User: The target is a 14-3-3 domain-containing protein.

Target sequence: LTSSNKGEQVQKAKLAEQAERYDDMAAAMKAVTEEGSELNNEERNLLSVAYKNVVGARRSSWRVVSSMEQKSDSTKTALAKEYREKIEKELNDICKEVLDLLDKHLIPKATPADSKVFYLKMKGDYYRYLAEVATGEDKETIINNSQEAYQKALDISIKEMPPTHPIRLGLALNFSVFYYEIVNSPDKACQLAKSAFDEAIAMLDTLNSDSYKDSTLIMQLLRDNLTLWMSDAQGEGEEEGKETEQEPAAEN

Starting minibinder sequence: SKLLRRAIYQFQEFALDYPDEDARKLVKEAMEMLEELMDEDADEDEIEERLIEAEEELEEVKRRIRRR

Computed backbone of the complex, before any changes:
């Protein structure tokens, strides 16, 4: 695409968003990305929003159908399983498309620290979405890829960004969720979330009123998770039991 | 439940793109619901019902934010 066609595709993405046509929105921003130029902040956000909606629909559907599969009697379990597997295929395909864009176009061309962190966080996120549904021999590799991307993003963010930066805080939020939900390491999840929160608190008085609101929103999400995770630990409920119970009985 | 927590995290992910009072309120309400279900040892039927409600609320919050 030329620079004039790039502008047309960006406008198409905005129209598609307003029309709630997220497949079209993602296709437009994929085309912009494949032109090979580094995305500006607006284009980066449009790309992220488009694919988050596209993959998000499958993540939501997967959770609903998985719940139905676990609840269902034997007469409906096979149908629910087939439908869940269809959704998983779509989810896997979407995640792999995003990861390909990140590896071939976005990460290699990212120049500012905030772009590098954003795209490496996104890579961690989409591997995490794959990990949410993975059950086979590939699960360990998917988890390792997610962790590697998140860790690279974290290392850059600590070195190059203030602790109040919304991208740095959002990374800490998602990476801590990864530790808690994917790796089953509550201690690391809590340590990461708490460190991010405490370091941001220490610099909060340096922010104007608009920056303050953006940063404190994400800090509140970190605290909410810490509260939830501490309550969970007191209950001694094993998080592993839920994943074990999600495996269908051998009936199918 | 793990499925319900995953829904809540997706709400948080949405709030990162659209920092907005309605999105924050949704996440807070979802967290409180999850804690209540855990304290009560809710059964599978109740967890499924709340999961469906949470997913529907997420879509409604998305629509309100887009229309602003």
């Amino acid at each position: 695409l030329t620079s004039s066609n790039k502008g047309e595709q960006v406008q198409k993405a905005k129209l598609a968003e307003q029309a709630e046509r997220y497949d079209d929105m993602a296709a437009a921003m994929k085309a912009v990305t494949e032109e090979g130029s580094e995305l500006n902040n607006e284009e980066r956000n449009l790309l992220s929003v488009a694919y988050k909606n596209v993959v998000g629909a499958r993540r939501s559907s997967w959770r609903v159908v998985s719940s139905m599969e676990q609840k269902s009697d034997s007469t409906k379990t096979a149908l629910a399983k087939e439908y869940r597997e269809k959704i998983e295929k779509e989810l896997n395909d979407i995640c792999k498309e995003v990861l390909d864009l990140l590896d071939k176009h976005l990460i290699p061309k990212a120049t500012p620290a905030d772009s590098k962190v954003f795209y490496l966080k996104m890579k961690g996120d989409y591997y995490r979405y794959l990990a949410e549904v993975a059950t086979g021999e590939d699960k360990e590799t998917i988890i390792n890829n997610s962790q590697e991307a998140y860790q690279k993003a974290l290392d850059i963010s600590i070195k190059e960004m203030p602790p109040t930066h919304p991208i740095r805080l959002g990374l800490a939020l998602n990476f801590s969720v990864f530790y808690y939900e994917i790796v089953n390491s509550p201690d690391k999840a809590c340590q990461l979330a708490k460190s991010a929160f405490d370091e941001a608190i220490a610099m909060l008085d340096t922010l104007n009123s608009d920056s303050y609101k953006d940063s404190t929103l994400i800090m509140q999400l970190l605290r909410d998770n810490l509260t939830l995770w501490m309550s969970d630990a007191q209950g001694e409920g094993e998080e592993e039991g839920k994943e074990t119970e999600q495996e269908p009985a051998a009936e199918n | 439940s793990k499925l319900l927590r995953r829904a809540i995290y997706q709400f948080q992910e949405f709030a990162l793109d659209y920092p907005d009072e309605d999105a924050r309120k949704l996440v807070k309400e979802a967290m409180e619901m999850l804690e209540e279900l855990m304290d009560e040892d809710a059964d599978e039927d109740e967890i499924e019902e709340r999961l469906i409600e949470a997913e529907e609320e997420l879509e409604e919050v998305k629509r309100r934010i887009r229309r602003r």

Reply: Every structure and binding outcome discussed here is predicted by computation, not measured.

User: What does K2Y/R24A do to the binder?

Reply: Binder Lys2 only grazes the target, while Arg24 contacts target Leu217 and Gln220 and forms a salt bridge with Asp224. The predicted effect is neutral. Tyr2 hydrogen-bonds to target Gln70 and rests against Gln246, Glu247 and Pro248, and Ala24 keeps only Leu217. Gains and losses may cancel. The starting design stays as the template, the best design so far, on which each mutant is built.

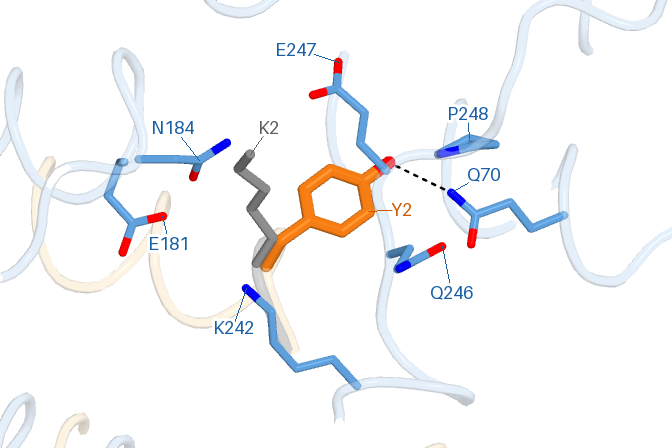
K2Y near target Gln70, Gln246, Glu247 and Pro248, with the old side chain gray, the new one orange and target residues blue. The close-ups each come from a single predicted structure, whose polar contacts are dashed; a bond that most other predictions lack is treated as absent in the text.

User: And Q10L/R67K?

Reply: Binder Gln10 lies against target Arg59 and hydrogen-bonds to Ser60, Arg63 and the Gly56 backbone; Arg67 pairs with target Glu20. The prediction is essentially unchanged. Leu10 makes only faint contact and Lys67 nothing steady, but binder Arg66 picks up Glu20, which may compensate.

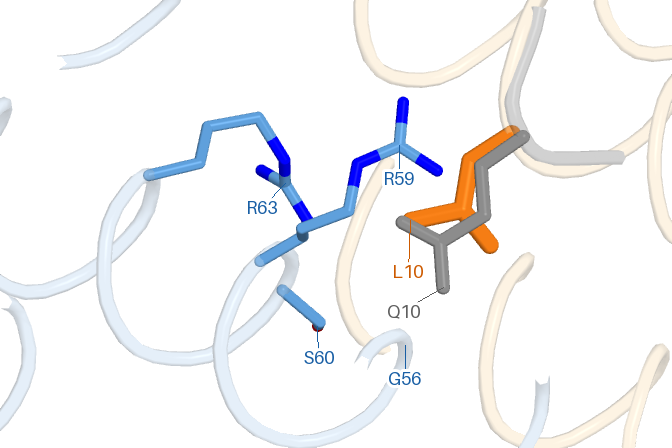
Q10L beside target Gly56, Arg59, Ser60 and Arg63.

User: How does R5Q/R6F fare?

Reply: Binder Arg5 pairs with target Glu181 and touches Leu228, and Arg6 bonds to the backbone of target Glu132. This mutant's predicted effect is neutral. Gln5 hydrogen-bonds to target Asp232 and Phe6 leans on Glu181. Binder Lys2 takes over the Glu181 salt bridge, plausibly covering the loss.

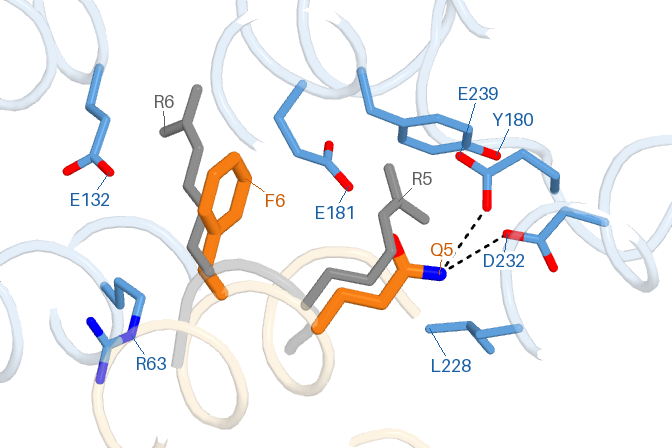
R5Q/R6F among target Glu132, Glu181, Leu228 and Asp232.

User: What about Q10W/E13M?

Reply: Binder Gln10 bonds to target Gly56, Ser60 and Arg63. Glu13 forms salt bridges with target Arg59 and Arg128 and a hydrogen bond with Tyr129. The predicted effect is strongly negative, and the binder cannot be placed reliably. Methionine cannot balance that basic pocket's charge, a likely cause, though the bulky tryptophan may contribute.

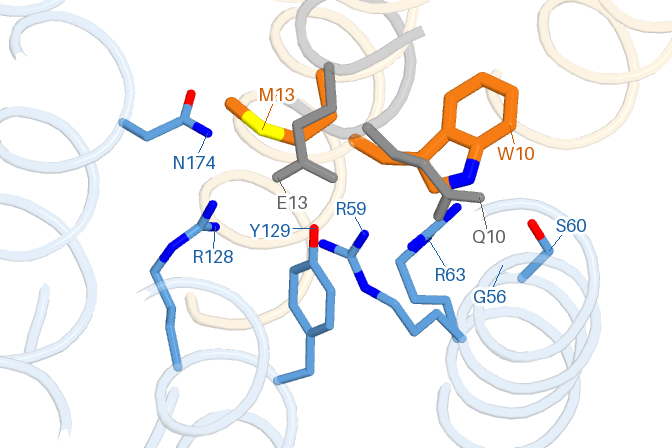
Q10W/E13M laid onto the template's pose, near target Arg59, Arg63, Arg128 and Tyr129.

User: What happens with E13T/E55S?

Reply: Binder Glu13 occupies that basic pocket, and Glu55 engages target Ser60 and Arg63. A large negative effect is predicted, with no dependable bound arrangement. Both mutants lacking Glu13 fare badly, suggesting its carboxylate is an anchor, although neither isolates it.

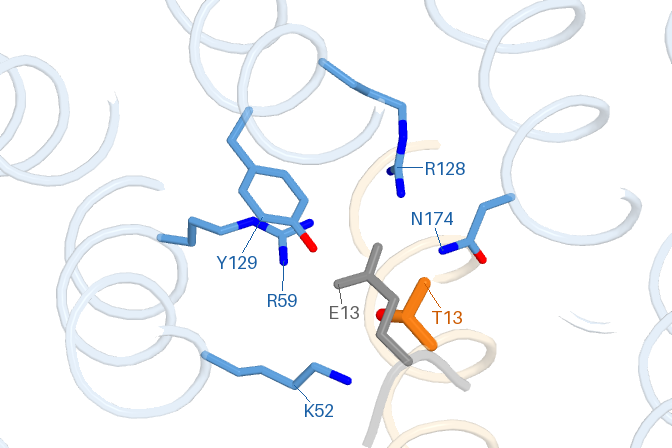
E13T superimposed on the template's pose, with target Arg59, Arg128 and Tyr129.

User: And Q12Y/R63N?

Reply: Binder Gln12 touches target Leu221 and hydrogen-bonds to Asn225; the binder's own Arg63 just brushes target Glu20. The predicted effect is sharply negative. No trustworthy complex emerges, so contacts cannot explain it, but tyrosine may be too large for this site.

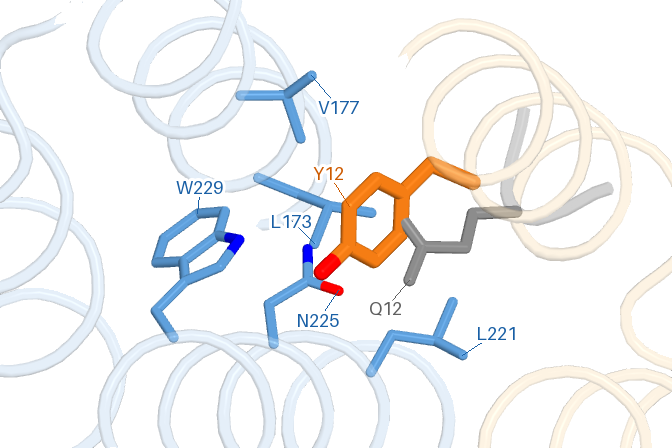
Q12Y laid onto the template's pose, among target Leu173, Leu221 and Asn225.

User: What does A7I/D17G do?

Reply: Binder Ala7 sits against target Arg63, and Asp17 pairs with target Lys52. Here the predicted effect is negative. Both new residues hardly reach the target. The lost salt bridge and glycine's tendency to loosen helices could be responsible, as could a poorly fitting isoleucine.

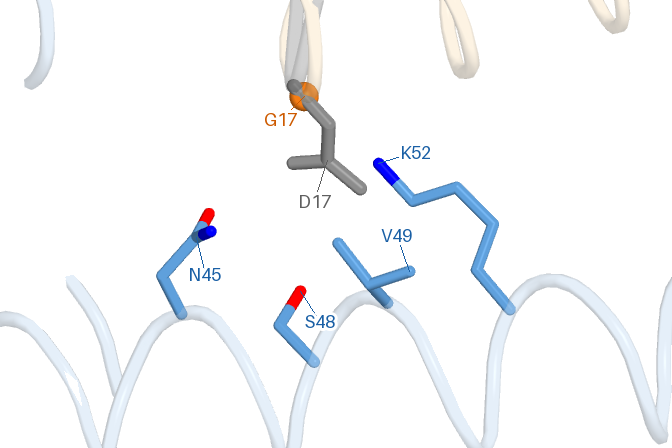
D17G near target Asn45, Ser48, Val49 and Lys52.

User: How about Q12N/E35N?

Reply: Binder Gln12 meets target Leu221 and Asn225, while Glu35 skims target Thr227 and Leu228. The predicted effect is strongly negative, leaving the binder's placement uncertain. With both a larger and a shorter replacement faring badly, glutamine's size may suit position 12, though each came with a second change.

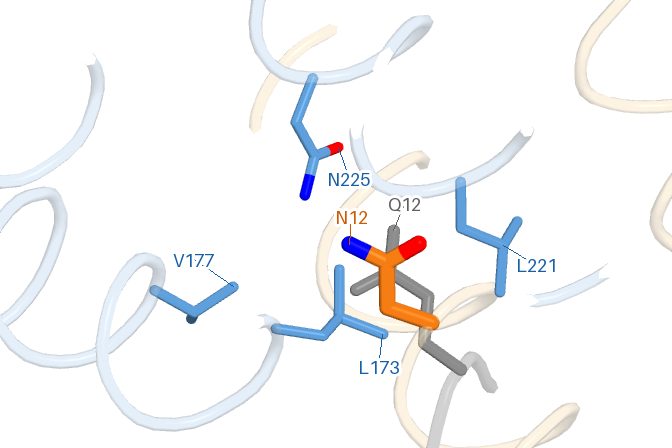
Q12N among target Leu173, Val177, Leu221 and Asn225.

User: And L3Y/M31Q?

Reply: Binder Leu3, on the first helix, touches target Arg63 and Ser67; Met31, on the second, touches target Asp224 and Asn225. The predicted effect is positive, and this mutant becomes the template. Tyr3 spreads across target Trp62, Arg63, Ser66 and Ser67 and hydrogen-bonds to Gln70. Gln31 lies against target Leu221 and Asp224 and bonds to Asn225, which binder Gln12 releases. The binder also shifts, bringing its Phe14 onto target Lys52 and Asn53. Broader packing with polar tips probably suits these partly polar surfaces, but neither replacement can be credited alone.

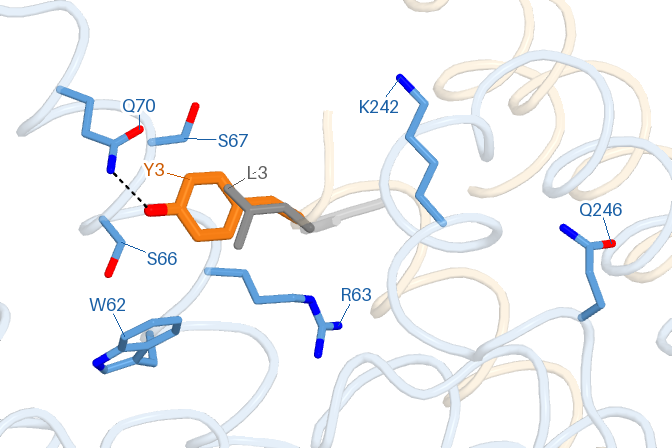
L3Y beside target Trp62, Arg63, Ser66, Ser67 and Gln70.

User: What comes of E35L/E59D?

Reply: Both binder glutamates sit near like charges, Glu35 by target Asp224 and Glu59 by target Glu20. A negative effect is predicted. Leu35 reaches target Leu228 and Asp59 has no stable partner. The binder moves and its Leu16 leaves target Leu217 and Leu221, which may outweigh any relief from repulsion.

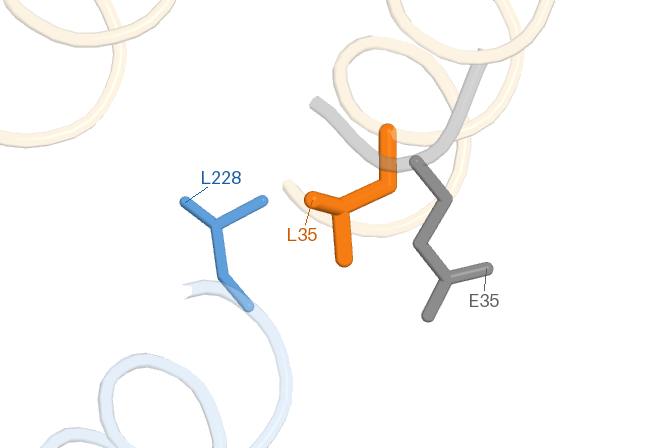
E35L by target Leu228, with the old binder laid onto the new pose.

User: What about Q10E/R24H?

Reply: Binder Gln10 still bonds to target Gly56, Ser60 and Arg63, while Arg24 now contacts target Lys213 and Leu217 and pairs with Asp214. The predicted effect is negative. Glu10 gains salt bridges to target Arg59 and Arg63, and His24 touches Leu221, but the binder shifts and its Leu16 again loses both leucines. The new charge pairs apparently do not make up for the lost contacts.

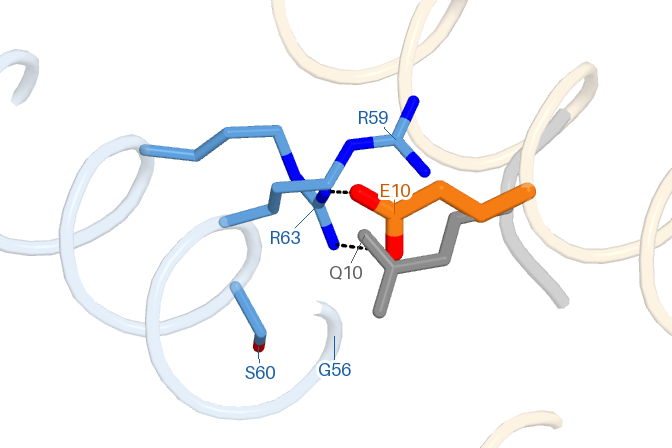
Q10E with target Gly56, Arg59, Ser60 and Arg63.

User: How does Y3R/Y9R compare?

Reply: Binder Tyr3 covers the target patch from Trp62 to Gln70, and Tyr9 rests on target Val177 and bonds to Glu181. The effect is predicted to be strongly negative. Arg3 retains only target Arg63 and Ser67. Arg9 pairs with target Glu132 and Glu181 but lies close to Arg59 and Arg128. Repulsion there and reduced packing at position 3 probably both count.

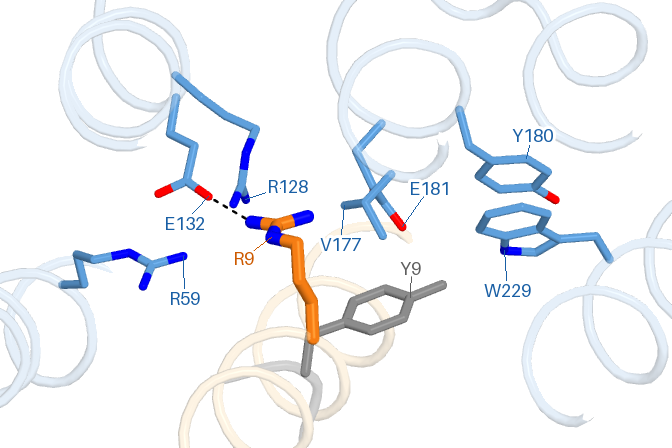
Y9R among target Arg59, Arg128, Glu132 and Glu181.

User: And Q10F/Q31L?

Reply: Both binder glutamines make hydrogen bonds, Gln10 around target Ser60 and Gln31 to target Asn225. This mutant has a negative predicted effect. Phe10 touches only target Gly56, Leu31 scarcely reaches Asp224, and binder Tyr3 slips off target Trp62, Ser66 and Ser67. Since leucine was tolerated at position 10 earlier, ring bulk or the loss of Gln31 seems a likelier cause than Gln10's missing bonds.

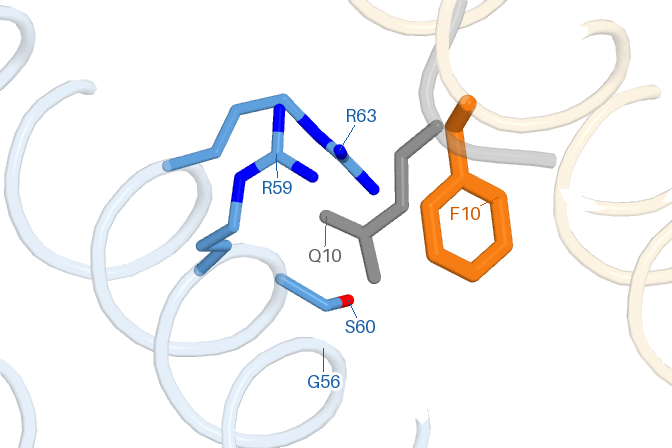
Q10F near target Gly56, Arg59, Ser60 and Arg63.

User: What does Y3A/R6Y do?

Reply: Binder Tyr3 spans the patch around target Ser66, and Arg6 contacts target Glu132. The predicted effect is large and negative. Ala3 has no lasting contact, while Tyr6 settles against target Arg63, Glu132 and Glu181 as the binder moves. An aromatic residue at position 6 was tolerated earlier, so losing Tyr3 is the more probable cause.

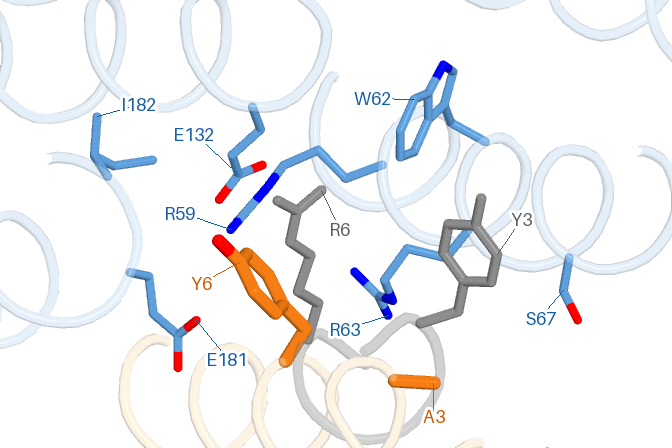
Y3A/R6Y with target Trp62, Arg63, Ser67, Glu132 and Glu181.

User: How about R24Q/R66A?

Reply: Binder Arg24 contacts target Lys213, Asp214 and Leu217. Arg66, on the third helix, engages target Glu17, Gln18, Glu20 and Tyr22. The predicted effect is positive, making this mutant the template. Gln24 keeps target Leu217, and Ala66 sits against target Gln18, bonding to it through its own backbone. Binder Arg6 switches from target Glu132 to Glu181, and Tyr9's hydrogen bond moves from Glu181 to Trp229. Shorter side chains may let the binder settle better, but the contacts do not clearly explain the gain.

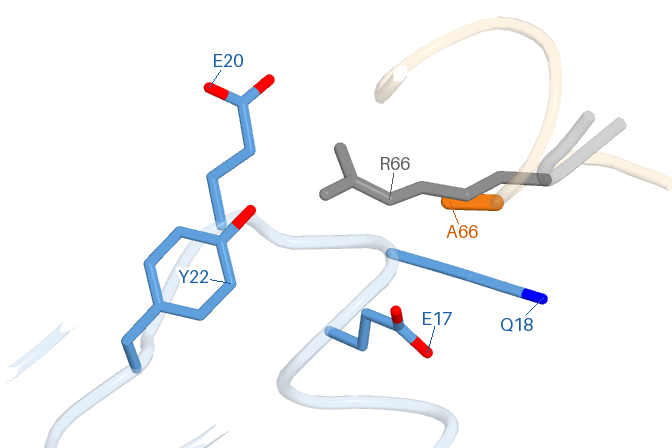
R66A near target Glu17, Gln18, Glu20 and Tyr22.

User: Which design is best overall?

Reply: It carries L3Y/R24Q/M31Q/R66A. Relative to the start, the predicted effect is strongly positive, and the interface is modelled with confidence.

Final sequence: SKYLRRAIYQFQEFALDYPDEDAQKLVKEAQEMLEELMDEDADEDEIEERLIEAEEELEEVKRRIARR

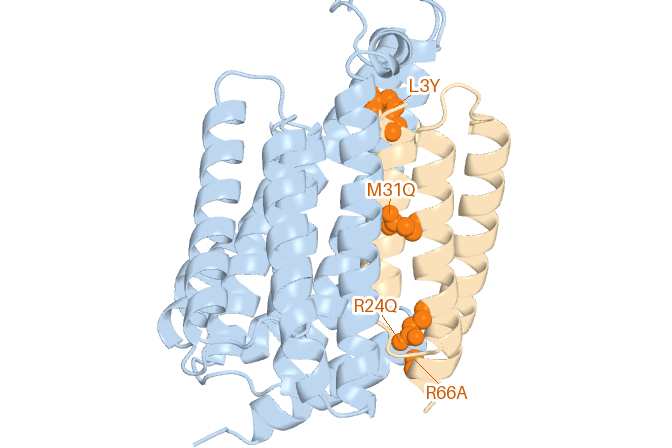
The final complex, with the target pale blue, the binder pale orange and side chains that differ from the start as orange spheres.

User: What does this target want from a binder?

Reply: The predictions favor an interface carried mainly by the binder's first helix. It offers acidic side chains to basic sites: Glu13 to target Arg59 and Arg128, and Asp17 to target Lys52. It places aromatic rings on broader surfaces: Tyr3 between target Trp62 and Gln70, Tyr9 by target Val177 and Trp229, and Phe14 on target Lys52 and Asn53. Nonpolar Leu16 and Val27 cover target Leu217 and Leu221, with glutamines at binder positions 12 and 31 alongside. Shorter residues at binder positions 24 and 66 are favored as a pair.

Because replacements came in pairs, single-position lessons remain inferences. Still, the predictions argue against removing the binder's Glu13 or Tyr3, resizing Gln12, putting glycine at 17 or placing positive charge at 9. They also disfavor gaining a local contact at the cost of pulling Leu16 or Tyr3 off the target.